Scientist: What kind of surface does the binder cover on this target, a DUF4272 domain-containing protein from Bacteroidota?

Colleague: A patch of helices and loops mixing aromatic, aliphatic and charged side chains. None of these binders has been made or tested; structures and outcomes alike are computed.

Scientist: Here is the target: MTEEQKIKVREFNNQIIADKNYRFNSWLPVLEDPNMRSLDEIKGRMSVMNALINISFEAPITFIRKWIEKHDLTSHLSNWENEILLKDNDELSDYEINSLRWYLEGLWALMWATKTVPNLDETEWCGENMATFLPDLEENETNEKISQLKELRTDDEVYNMLDLYYRFHWYCVDERIKGVEAKINEGIVYERRKALEWLINKDSDWDDIEMGT

And here is the starting nanobody: QVQLVESGGGLVQAGGSLRLSCAASGLTGGILSMAWFRRAPGKEREFVAAISVFLGITYYADSVKGRFTISRDHAKNTVSLQMNSLRPEDTAVYYCAALAFGDFRSPRAEESYQYWGQGTRVTVSA

Numbering runs sequentially along each chain, not by an antibody scheme, and all swaps are in the binder. Trial 1 pairs G29V in CDR1, the first binding loop, with F101Y in CDR3. Is binding impaired?

Colleague: The start has no reliable pose, so its contacts are unknown. But yes, predicted binding is impaired. The variant's placement is uncertain too, so contacts offer no explanation.

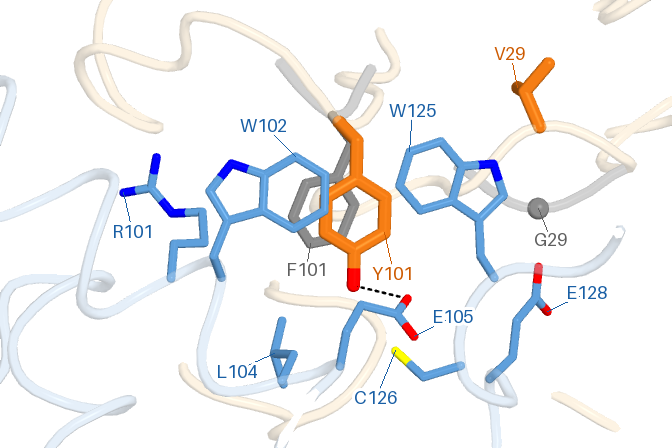
F101Y and G29V near target R101, W102, L104 and W125, with old side chains gray, new ones orange and target residues blue. The close-ups each come from a single predicted structure, whose polar contacts are dashed; the text counts only contacts that most of the models share.

Scientist: Trial 2 makes L55F and T58A in CDR2, enlarging one side chain and trimming another. What happens to binding?

Colleague: It is predicted to stay about the same, still without a dependable pose. We keep the start.

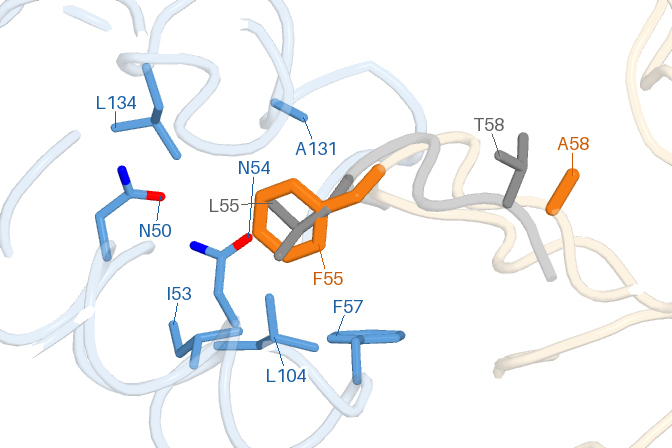
L55F and T58A near target I53, N54, F57 and L104.

Scientist: Trial 3 combines G29D and L55G. True or false: this variant would outperform the start.

Colleague: False, it is predicted to underperform. It adds a charge and removes a hydrophobic side chain, but with no trustworthy pose I can't say which matters.

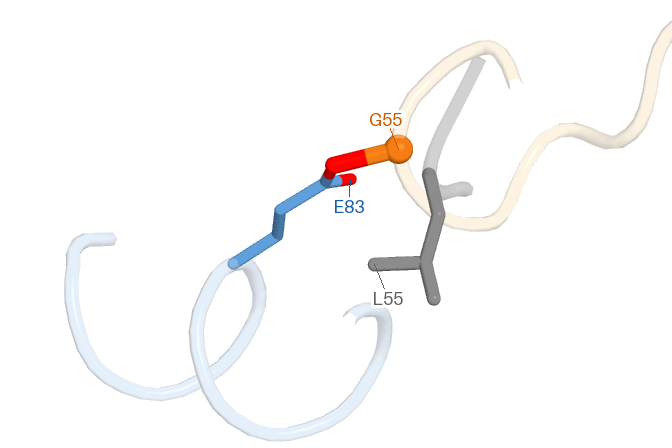
L55G near target E83, with the old binder laid onto the new pose.

Scientist: Trial 4 puts S52R in CDR2 alongside F101H. Does it retain, exceed or fall short of the start's binding?

Colleague: It falls short in the prediction. Its position on the target is again unresolved, leaving the cause open.

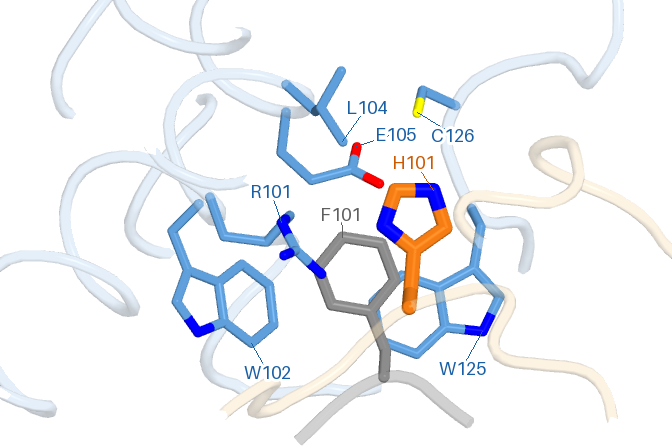
F101H near target R101, W102, L104 and W125.

Scientist: Trial 5 makes L99M and F104S in CDR3. Would the binder hold on more firmly?

Colleague: Yes, far more firmly by prediction, and this becomes the best design so far. A credible pose emerges, with binder S104 against target D94, I97 and N98, while binder M99 only grazes target R101. A small polar serine may suit that largely polar stretch of helix better than a bulky ring, though neither swap is tried alone.

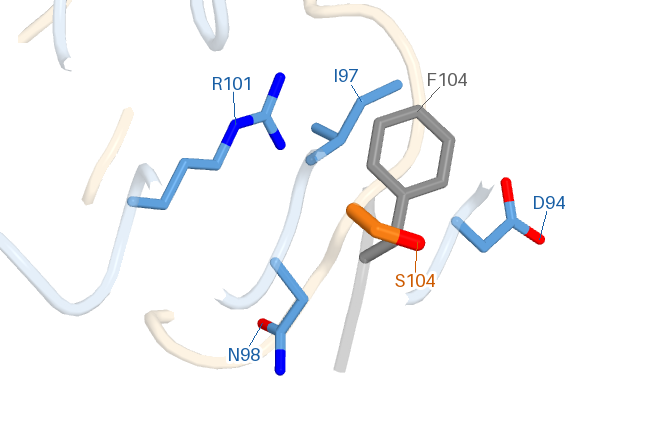
F104S beside target D94, I97, N98 and R101.

Scientist: Trial 6 adds I57L in CDR2 and S106D in CDR3. Binder I57 rests on target F57, and binder S106 hydrogen-bonds to target E58. Do these swaps impair binding?

Colleague: Yes, the predicted loss is large, and the pose becomes uncertain. Aspartate could repel the target's acidic E58, but the leucine's different branching may also contribute.

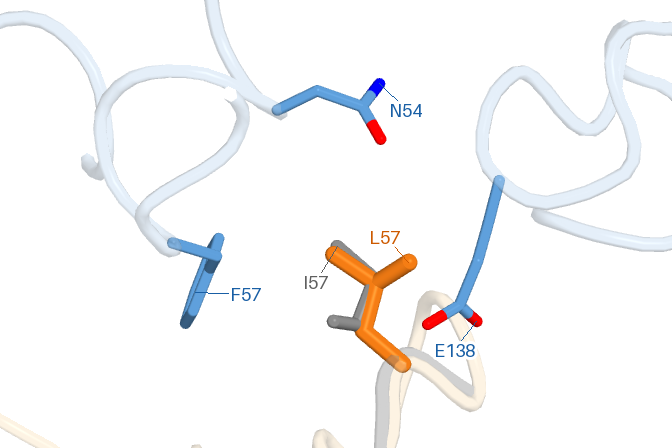
I57L near target N54, F57 and E138, with the variant laid onto the earlier design's pose.

Scientist: Trial 7 is L55M, replacing a leucine that touches target I53 and N54. What happens to binding?

Colleague: It is expected to stay put, so leucine remains. Methionine meets target I53, F57 and L104, while binder L32 loses contact with target F57. One flexible hydrophobic side chain seems to trade contacts without a net gain.

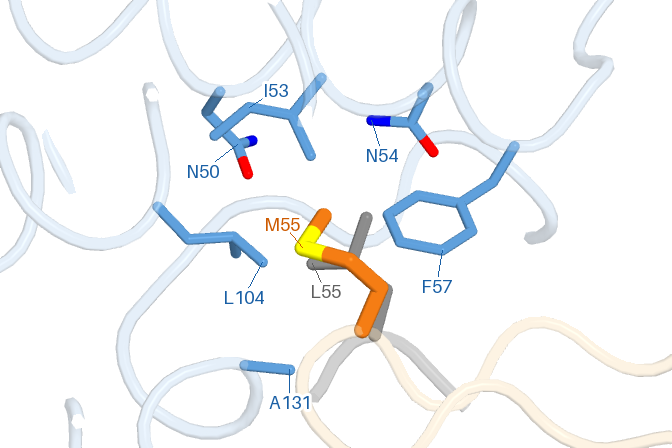
L55M among target I53, N54, F57 and L104.

Scientist: Trial 8 is F54P in CDR2. The phenylalanine nestles against target L104, C126, G127, E128 and M130. True or false: proline would do better.

Colleague: False, predicted binding is far worse. Proline keeps only the contact with target L104. The ring probably supplies broad packing that proline cannot, and proline may also constrain the loop.

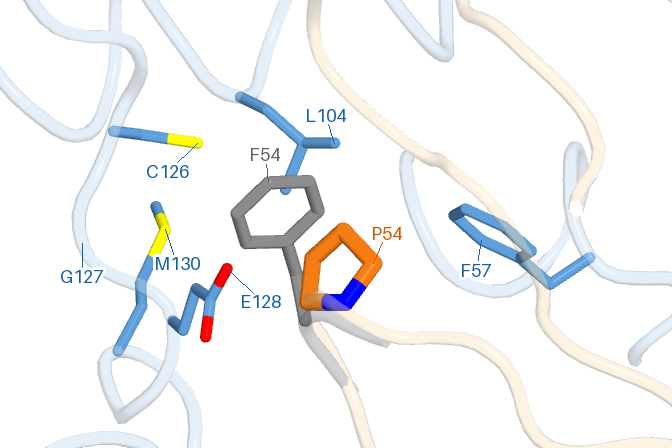
F54P beside target L104, C126, G127, E128 and M130.

Scientist: Trial 9 pairs G30S in CDR1 with S104E. The glycine just brushes target W125, and the serine lies against target D94, I97 and N98. Does the variant match, exceed or fall short of the best design so far?

Colleague: It is predicted to fall far short, with no reliable pose. Glutamate may be too long for that spot and repel target D94, although G30S could share the blame.

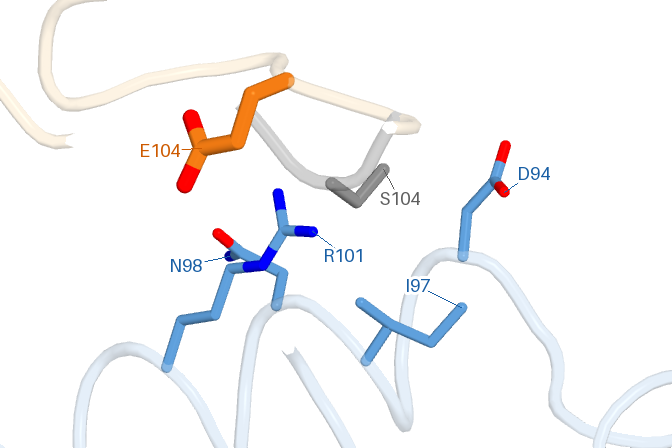
S104E near target D94, I97, N98 and R101, with the variant laid onto the earlier design's pose.

Scientist: Trial 10 changes the same glycine with G30V and adds F101L. Binder F101 sits against target W102, L104 and W125. Would the grip be firmer?

Colleague: No, the computed grip is far weaker, and the placement becomes doubtful. Losing an aromatic ring beside two tryptophans is a plausible cause, as is losing glycine's flexibility.

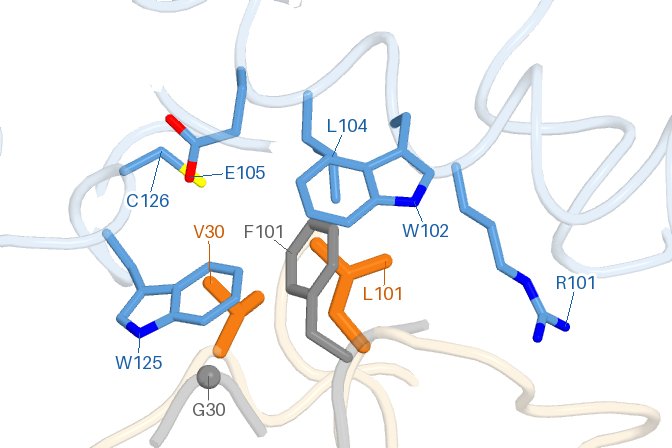
F101L and G30V near target W102, L104 and W125.

Scientist: Trial 11 is V53N in CDR2, where valine leans on target E128. Is binding impaired?

Colleague: Yes, in the prediction. Yet asparagine keeps that contact and adds a hydrogen bond to it, and H74 in the binder's framework gains one to the same glutamate's backbone. The contacts don't explain the loss; perhaps the bonds fail to repay the cost of stripping water from polar groups.

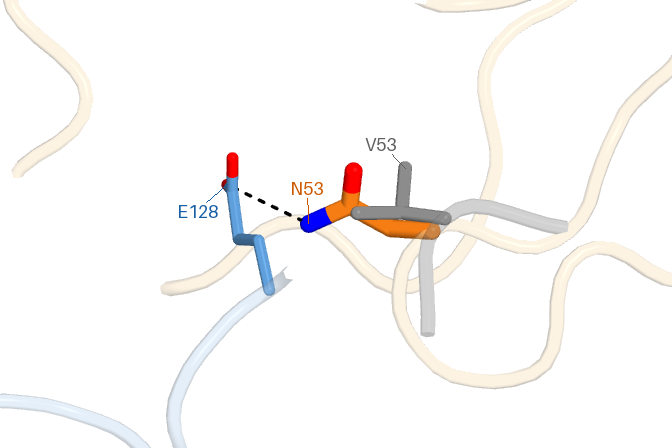
V53N beside target E128.

Scientist: Trial 12 combines F54A and F101W, changing the ring against target L104 and the C126 to M130 stretch, and the ring beside the two tryptophans. What happens to binding?

Colleague: It is predicted to drop sharply. Binder W101 keeps the same three partners, whereas A54 retains only target L104 and adds a backbone hydrogen bond with target A131. Binder T58 gains hydrogen bonds to target E138, but CDR3 loses contacts with target R101 and D94. Removing the F54 ring probably hurts, as F54P suggests, though tryptophan's effect isn't isolated.

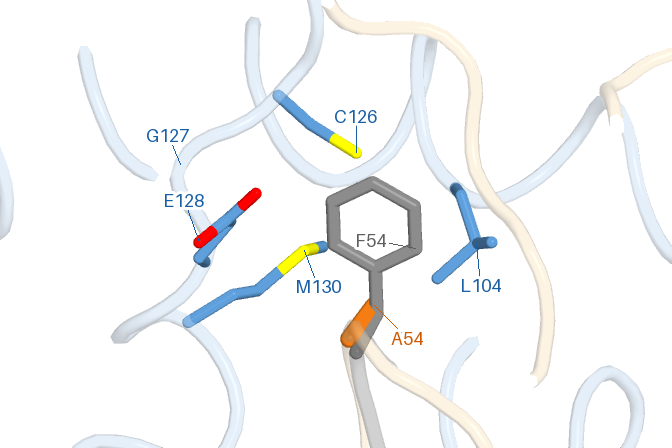
F54A beside target L104, C126, G127, E128 and M130.

Scientist: Trial 13 makes G30L, at the glycine skimming target W125, and Y59I in CDR2. The tyrosine hydrogen-bonds to the backbone of target F57 and touches target E58. True or false: this beats the best design so far.

Colleague: False, it is predicted to bind less well. Leucine settles against target W125 and isoleucine against target F57 and E58, and binder T58 bonds to target E138. However, the tyrosine's hydrogen bond disappears, as does the one from binder S106 to target E58. Those losses may outweigh the gains.

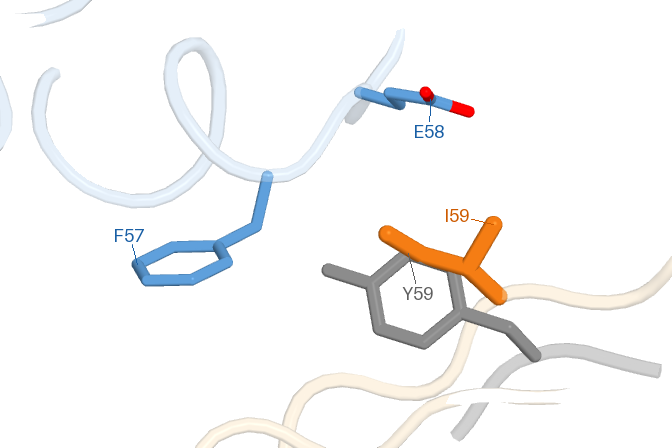
Y59I beside target F57 and E58.

Scientist: Trial 14 is S52T, at a serine touching target F57. Is binding retained, exceeded or reduced?

Colleague: Exceeded, by prediction, making this the best design so far. Threonine still touches target F57, and its extra methyl may fit the ring more snugly. The contacts alone don't show why it wins, since binder L32 loses target F57 and binder L55 loses target N54.

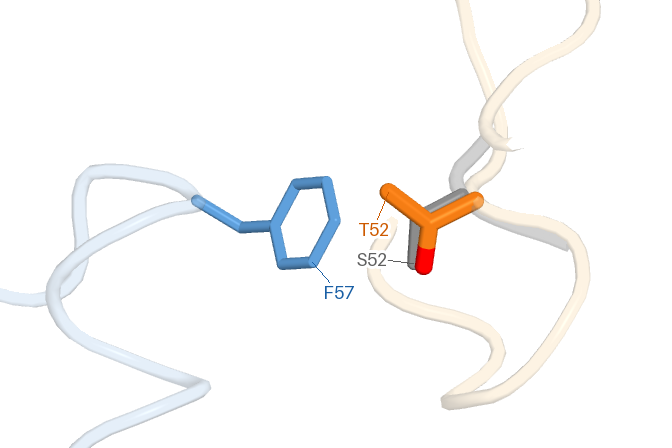
S52T beside target F57.

Scientist: Trial 15 adds D103N and R105G in CDR3. Both old residues hydrogen-bond through their backbones to target R101. Would the binder hold more firmly?

Colleague: Yes, it is predicted to, and both swaps stay. The two backbone bonds persist, so they don't explain the gain. Removing an arginine near target R101 might ease repulsion, or glycine might relax the loop, but neither swap can take the credit alone.

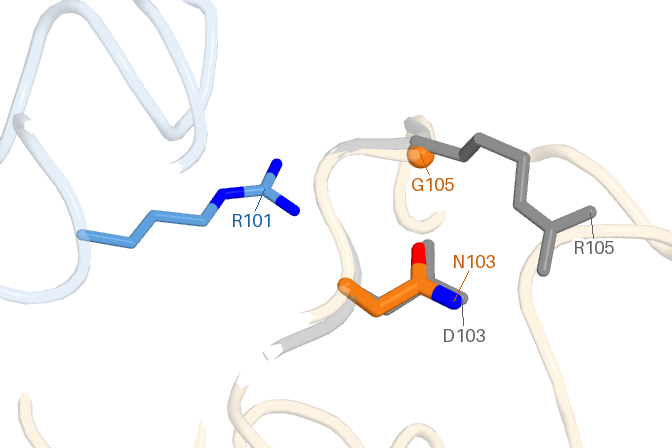
D103N and R105G beside target R101.

Scientist: Which design comes out best overall?

Colleague: The one carrying S52T, L99M, D103N, F104S and R105G. It has a confidently modelled interface and is predicted to bind far better than the start.

Its sequence is: QVQLVESGGGLVQAGGSLRLSCAASGLTGGILSMAWFRRAPGKEREFVAAITVFLGITYYADSVKGRFTISRDHAKNTVSLQMNSLRPEDTAVYYCAAMAFGNSGSPRAEESYQYWGQGTRVTVSA

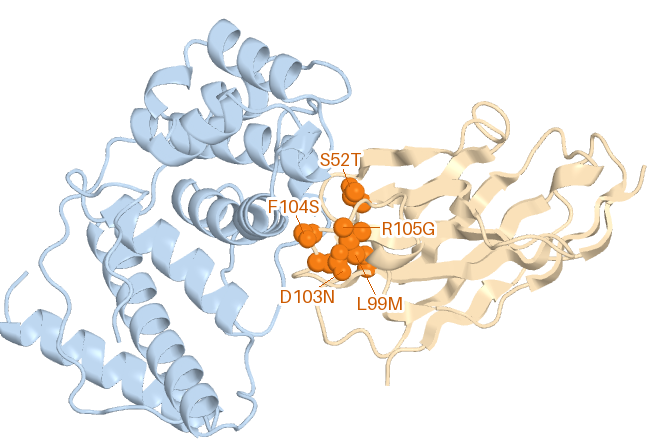
The whole final complex, with the target pale blue, the binder pale orange and side chains that differ from the start as orange spheres.

Scientist: So what does this target want from a binder?

Colleague: The predictions favor phenylalanine at binder position 54, spanning target L104 and the stretch from C126 to M130. Binder F101 covers target W102, L104 and W125, though it is never swapped alone. Around target F57, they favor threonine at binder 52, accompanied by L32, I57 and the hydrogen-bonding Y59. Binder 55 accepts leucine or methionine. At binder 53, valine is preferred to asparagine beside target E128, which forms a salt bridge with the binder's framework R72.

In CDR3, they favor compact, uncharged residues: the backbones of binder N103 and G105 bond to target R101, while binder S104 and S106 bond to target D94 and E58, respectively. They argue against removing the F54 ring and, more tentatively because the swaps come in pairs, against acids at binder 104 or 106 and against replacing the glycines at 29 and 30.